Binding this protein means covering a helical surface where charged and greasy side chains sit side by side. Lysines, arginines and glutamates are interspersed with alanine, leucine and isoleucine, so a binder must bury hydrophobic surface without leaving charges beside it unpaired or facing their own kind. The target is a tetratricopeptide repeat protein from Thiorhodovibrio, and the sequence below may be one domain of it. The binder is a 74-residue minibinder that meets it with its first two helices. Every structure and every effect described here was computed from predicted complexes and their interfaces; nothing was measured.

Target sequence: MQESEVKTLVDFDGVLRIAQLELPADDYAMILDADAGAPEAECEFGLWLLENGRETLAVEWLQRAAHAGVADAMQWLGKLYARGEGVEQDEAQATEWIKQAAAHGHPIAQRQVAELGL

Starting binder sequence: MSRLEEQREIAREIIQEIMNSPNLSPEDRKMTIILAFDLEDIFAAAESGEESDAVVDAEYEKVLAKLKKLKAQQ

Modelled complex:
């Protein structure tokens, strides 16, 4: 992908530092789908941002995916709020996201609800 | 029962005992939730094959020790 194509994508989303991130070809497809608002791609993009140390930005994308019903994003938000990664630590918000993920069928979150007595 | 299943069962019982404590402080509750997430990270790495059994067991024992300490303080 040419640099100008990546900059257009980033300008649509308002965030990306191309010079600091090497983007494999598979990541471009995910970014394009996330930019188009596909909920699962928004989740994948958020997780990719976490892997690249961009926690605050990752939370924004995971919140979009979670509000669109993606249970994996809800479970990850539970973790991020519990640890204060990319957001201020907030146990009440963490447990609410865990319960939402469990209600949406997330198997890890369902175990956590039972385990934690939520 | 596999080693990971046994490790999950042991940790789950301790977490449940802590979370059911009648005088559980907000700080201990918060730490228990964090440790539960730490365990899920450890088990995910083990299930994916990303980490050796030795590393997984060492990380598990660190978290388990913290949980046992929290349980003993209730």

In the starting model, helix 1 of the binder laid Arg12, Ile15 and Gln16 against target Glu115 and Met19 against target Leu116. On helix 2, Phe37 filled a pocket lined by target Gly78, Lys79, Ala82, Ile98 and Gln112. Around it, binder Arg29, Asp38, Glu40 and Asp41 formed salt bridges with the target. Mutations were tried one at a time, each on the best design so far.

The first variant carried Arg29Met. Arg29, on helix 2 of the binder, lay against target Glu91 and formed a salt bridge with it. Our calculations indicated that Arg29Met strongly disfavored complex formation with the target, so the starting design remained the best design so far. The variant's placement was not predicted reliably, so its new contacts cannot be read. The likely reason is that methionine, though similar in length, has no charge to pair with the glutamate.

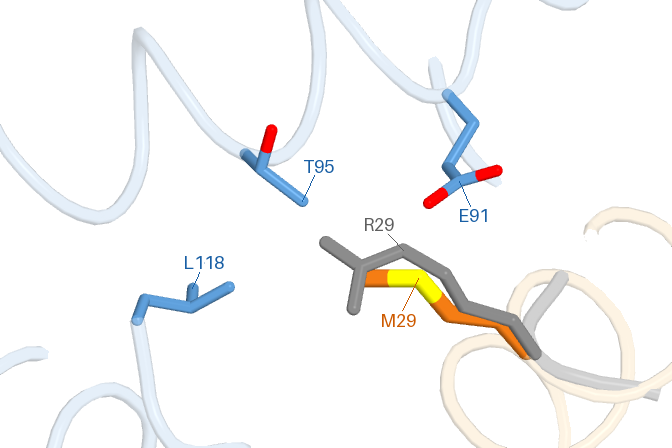
Close-up of Arg29Met laid onto the earlier design's pose, with the old side chain in gray, the new one in orange and target residues Glu91, Thr95 and Leu118 in blue. Throughout, dashed lines are the polar contacts of just the one model drawn; the text counts only contacts that most of the models share.

Next came Lys30Leu, one position along helix 2. Lys30 rested against target Gln89 and formed no salt bridge. Lys30Leu was predicted to make binding much stronger, and it was carried forward as the new best design so far. In the model, Leu30 kept the contact with Gln89 and added target Ala82 and Glu91. A probable reason is that leucine buries greasy surface against the alanine, without the cost of burying a lysine's charge.

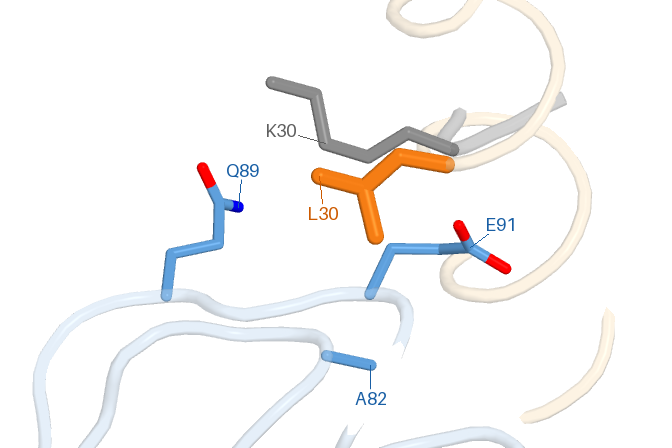
Close-up of Lys30Leu beside target residues Ala82, Gln89 and Glu91.

Arg8Gln changed the start of the interface on helix 1. Arg8 sat close to target Arg111, two positive charges near each other with no favorable contact recorded between them. As long as Arg8Gln was included, the binder was expected to underperform the best design so far by a wide margin, and the mutation was dropped. Gln8 made no lasting contact with the target. Relieving a like-charge pair might have been expected to help, so the contacts do not explain this result.

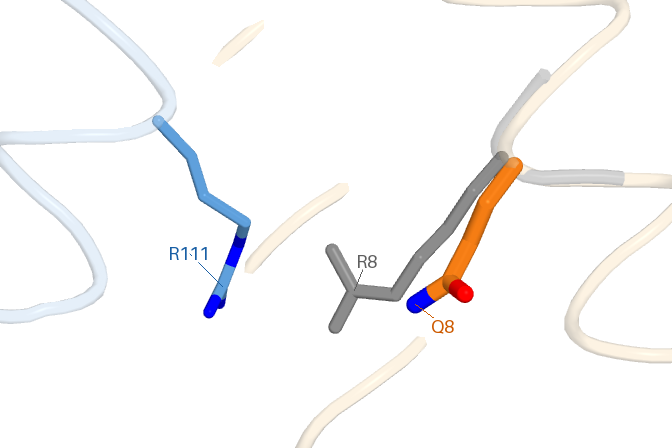
Close-up of Arg8Gln near target residue Arg111.

Ile34Val trimmed a side chain on helix 2 that lay against target Ala82. Predicted affinity after Ile34Val stood about level with that of the best design so far, which was kept. Val34 still lay against Ala82. The two residues are both branched and hydrophobic, and the loss of a single methylene group probably mattered little beside so small a partner.

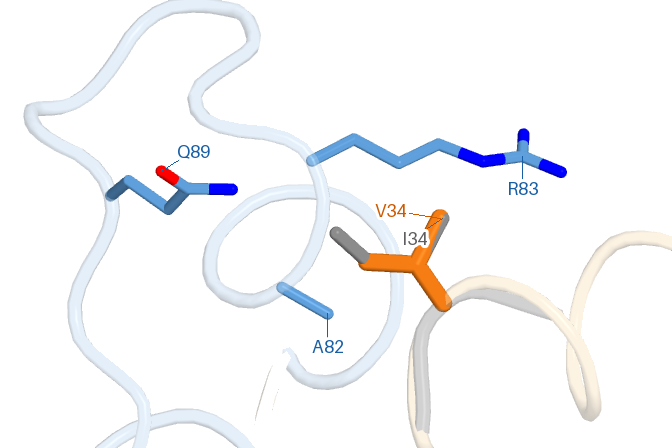
Close-up of Ile34Val with target residues Ala82, Arg83 and Gln89.

Arg8Met returned to the helix 1 position facing target Arg111, this time with an uncharged, greasy side chain in place of the arginine. Our calculations indicated that Arg8Met disfavored complex formation with the target, and the best design so far stood unchanged. Met8 had no steady partner on the target. Nearby, binder Arg12 now formed a salt bridge with target Glu115 but also came close to Arg111. The new salt bridge evidently did not make up for the change, though the contacts do not show why.

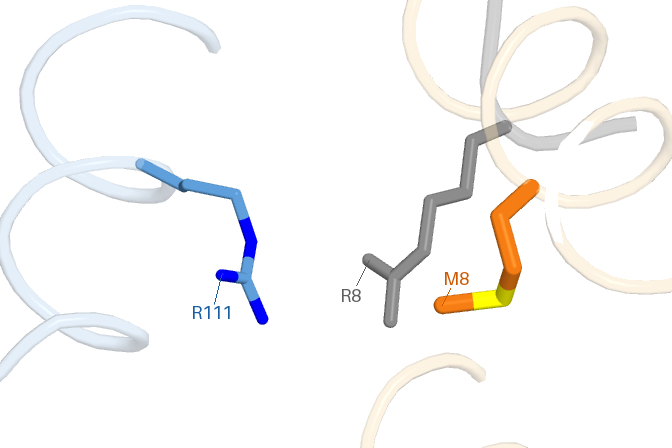
Close-up of Arg8Met near target residue Arg111.

Arg8Lys kept the positive charge at that position, and with it the proximity of like charges that Arg8 had with target Arg111. Arg8Lys was predicted to make binding much weaker, so Arg8 stayed. No dependable placement came out of the prediction, and no new contacts can be described. Since lysine retains the charge, charge alone cannot account for the preference for arginine here, and its cause remains open.

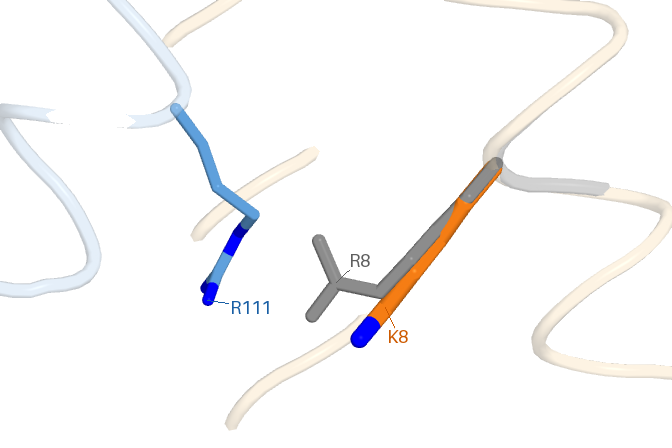
Close-up of Arg8Lys laid onto the earlier design's pose, with target residue Arg111.

Ile15Phe put an aromatic ring in the middle of helix 1, where Ile15 had been lying against target Glu115. As long as Ile15Phe was included, the binder was expected to underperform the best design so far, and it was not kept. Phe15 touched both Glu115 and Leu116 of the target. Binder Ala36 also gained contact with Leu116, while binder Ile33 lost its own. The larger ring may have disturbed the neighboring packing, so that extra contact at one position did not amount to a better interface.

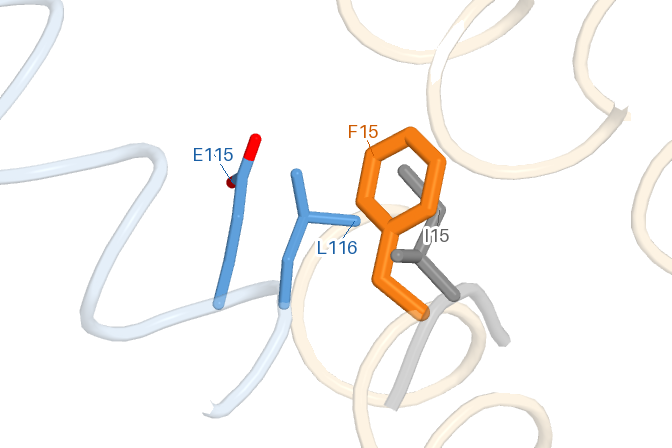
Close-up of Ile15Phe with target residues Glu115 and Leu116.

Asp38Arg reversed a charge on helix 2. Asp38 formed a salt bridge with target Arg83. Predicted affinity after Asp38Arg stood far below that of the best design so far, and the aspartate was retained. The model gave no trustworthy position for the variant, so its contacts are unknown. The likely reason is simple electrostatics: the mutation removes an attractive pair and brings a second positive charge toward the target's arginine.

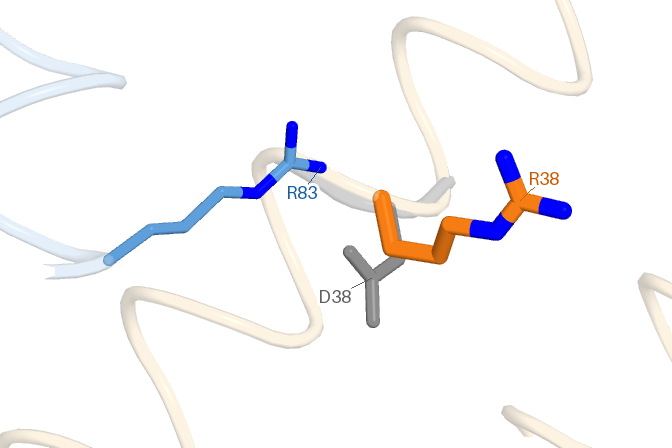
Close-up of Asp38Arg laid onto the earlier design's pose, with target residue Arg83.

Asp41Asn took the negative charge off another helix 2 residue while barely altering its size. Asp41 formed salt bridges with both Lys79 and Arg83 of the target. Our calculations indicated that Asp41Asn strongly disfavored complex formation with the target, and the best design so far kept its aspartate. Asn41 retained only a hydrogen bond to Lys79. A neutral amide probably cannot replace a carboxylate that serves two positive partners.

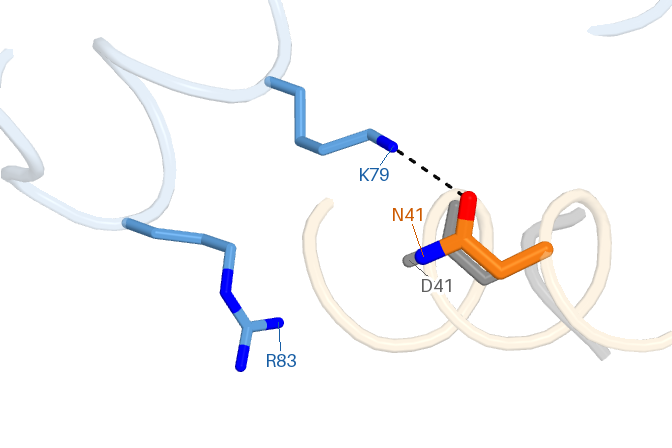
Close-up of Asp41Asn with target residues Lys79 and Arg83.

Glu40Asp kept the charge but shortened the side chain. Glu40 lay against target Ile108 and formed a salt bridge with target Arg111, although it also sat near the like-charged Glu115. Glu40Asp was predicted to make binding weaker, and it was not carried forward. Asp40 made a hydrogen bond to target Gln112 and remained close to Glu115, but the contacts with Ile108 and Arg111 were gone. Binder Ile15 also lost its contact with Glu115, and Phe37 its contact with Gly78. The shorter acid probably could not reach the arginine.

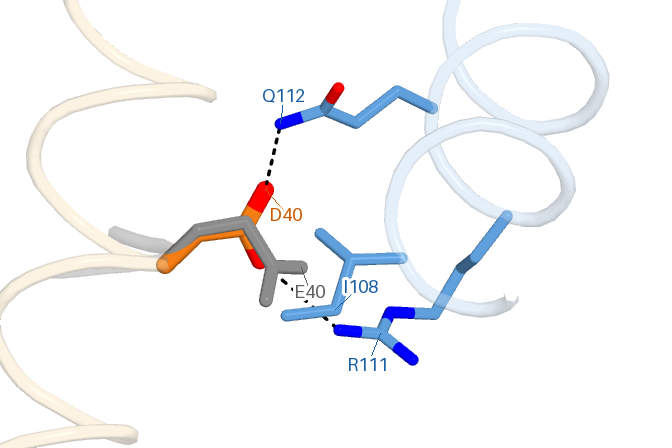
Close-up of Glu40Asp with target residues Ile108, Arg111 and Gln112.

Leu30Met tested a second greasy side chain at the position now held by leucine, which lay against target Ala82, Gln89 and Glu91. As long as Leu30Met was included, the binder was expected to track the best design so far closely, and leucine stayed in place. Met30 touched the same three target residues. Both side chains are uncharged, hydrophobic and of similar size, which is probably why they were nearly interchangeable.

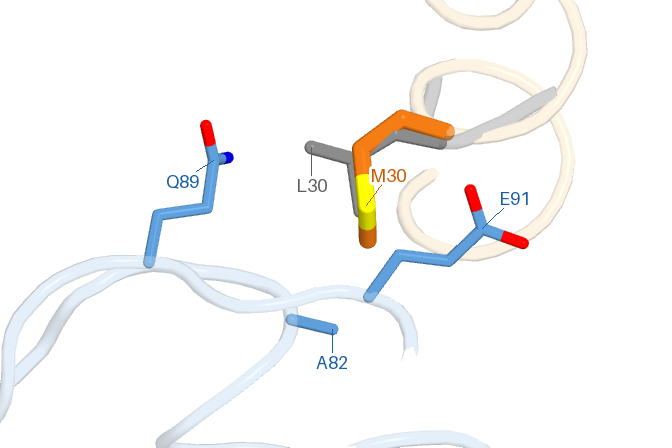
Close-up of Leu30Met with target residues Ala82, Gln89 and Glu91.

Ala36Ser added a hydroxyl group on helix 2. Ala36 had only marginal contact with target Gln112, Glu115 and Leu116. Predicted affinity after Ala36Ser stood above that of the best design so far, and the variant took over that place, now carrying both Leu30 and Ser36. Ser36 formed a hydrogen bond with Gln112 and lay against Leu116. The small polar group likely gave a polar neighbor a partner without adding much bulk.

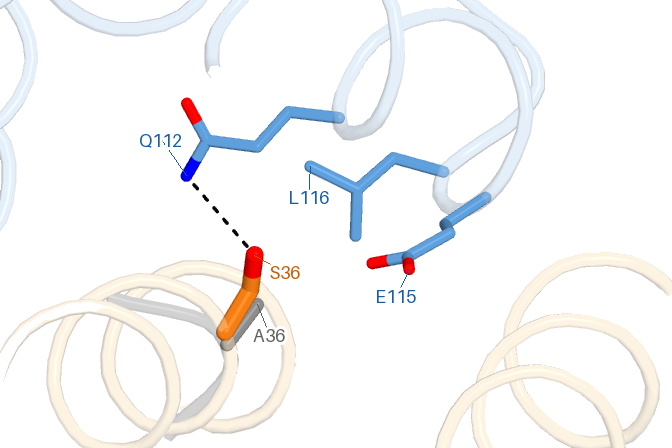
Close-up of Ala36Ser with target residues Gln112, Glu115 and Leu116.

Val63Thr lay on helix 3 of the binder, where Val63 had no steady contact with the target. Our calculations indicated that Val63Thr was close to neutral toward complex formation with the target, and the best design so far was left as it was. Thr63 made no steady contact either. Exchanging one side chain for another of similar size, away from the interface, gave the target little to respond to.

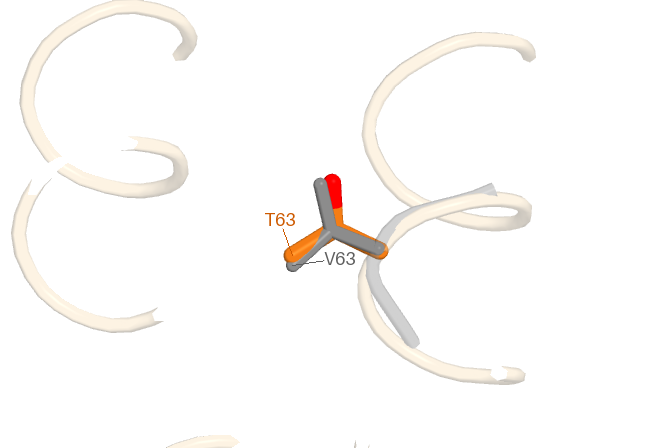
Close-up of Val63Thr, with no target residue near enough to be drawn.

Ala44Gly removed a methyl group farther along helix 2, at a residue without steady target contact. Ala44Gly was predicted to make binding no different to any clear degree, and alanine was retained. Gly44 likewise touched nothing on the target. Glycine can loosen a helix, but no such cost was evident in this prediction, probably because the interface itself was unaffected.

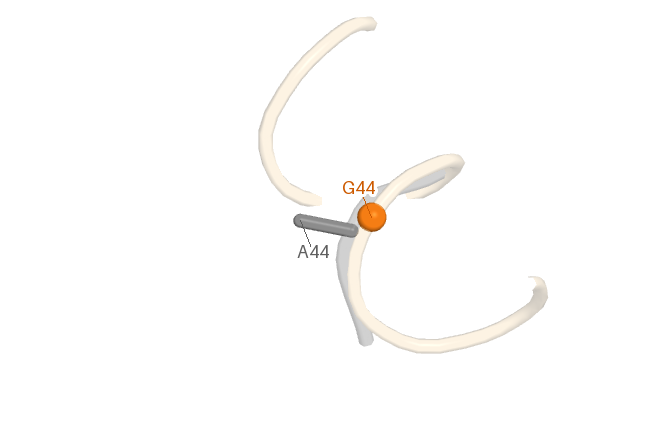
Close-up of Ala44Gly, with no target residue near enough to be drawn.

Ile15Leu came back to the helix 1 residue lying against target Glu115. As long as Ile15Leu was included, the binder was expected to perform about as well as the best design so far, and isoleucine remained. Leu15 touched both Glu115 and Leu116, while binder Ile33 lost its contact with Leu116. That same loss accompanied phenylalanine, so it cannot by itself explain the phenylalanine result. Leucine, having the same size as isoleucine, was probably easier to accommodate than a ring.

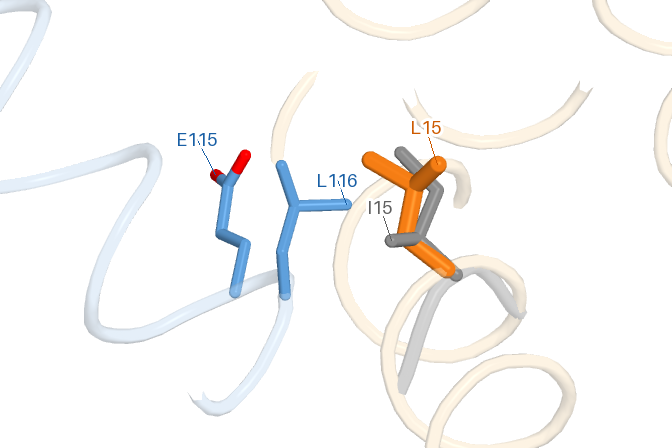
Close-up of Ile15Leu with target residues Glu115 and Leu116.

Ala11Gly was another loss of a methyl group, this time on helix 1 at a residue with no steady target contact. Predicted affinity after Ala11Gly stood roughly level with that of the best design so far, which was kept. Gly11 gained no contact. As with position 44, the likely reason is that nothing facing the target had changed.

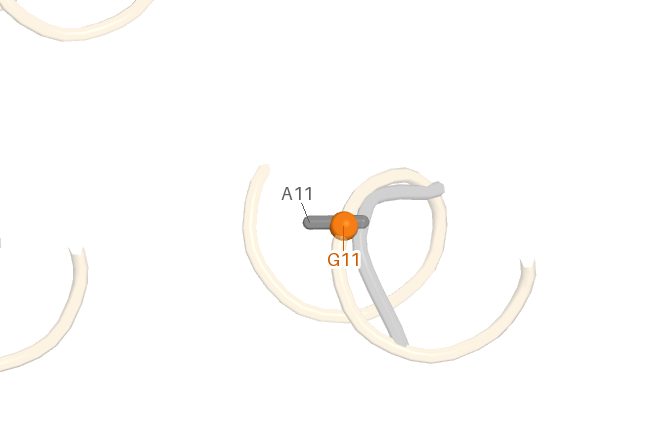
Close-up of Ala11Gly, with no target residue near enough to be drawn.

Asp41Glu lengthened the acid that formed salt bridges with target Lys79 and Arg83. Our calculations indicated that Asp41Glu was about neutral toward complex formation with the target, so the aspartate stayed. Glu41 kept both salt bridges and also lay against Lys79. Set beside the asparagine variant, this suggests that the negative charge matters more here than the exact length of the side chain.

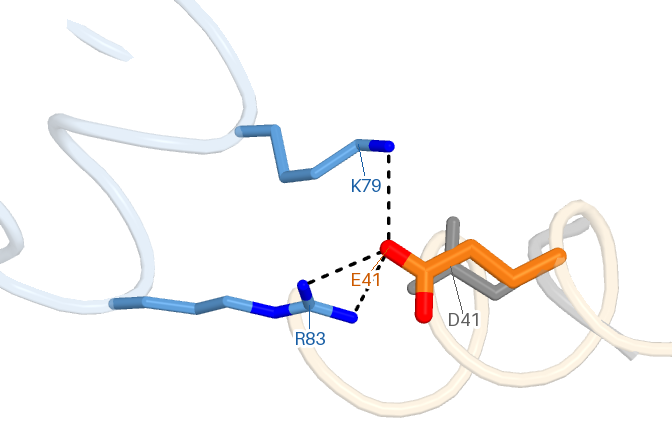
Close-up of Asp41Glu with target residues Lys79 and Arg83.

The overall best design therefore carries two mutations relative to the start, Lys30Leu and Ala36Ser, and is predicted to bind far better than the starting design.

Final binder sequence: MSRLEEQREIAREIIQEIMNSPNLSPEDRLMTIILSFDLEDIFAAAESGEESDAVVDAEYEKVLAKLKKLKAQQ

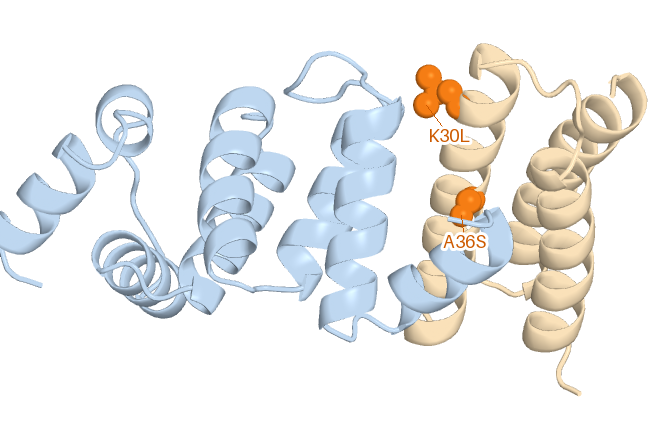
The whole final complex, with the target in pale blue, the binder in pale orange and the side chains that differ from the start shown as orange spheres.

Taken together, the predictions favor a binder whose second helix carries most of the interface, with greasy and charged side chains each matched to their surroundings. Position 30 wants an uncharged hydrophobic residue against target Ala82, Gln89 and Glu91; leucine and methionine served about equally well, and lysine was much poorer. Position 34 accepts isoleucine or valine beside Ala82. Position 36 favors a small polar serine, which can pair with Gln112 and still touch Leu116.

The charged positions are less forgiving. Position 41 needs an acid facing Lys79 and Arg83, and either length will do. Position 40 favors glutamate over aspartate, probably for its reach to Arg111. The single substitutions tried at positions 29 and 38 suggest keeping a positive charge opposite Glu91 and avoiding one opposite Arg83. Phe37 has the broadest set of contacts, but it was never varied, so its importance is only inferred.

On helix 1, position 15 tolerates isoleucine or leucine, while phenylalanine is best avoided. Arginine is favored at position 8 over glutamine, methionine and lysine, for reasons the contacts do not reveal. Changes at positions 11, 44 and 63, away from the target, had little predicted effect.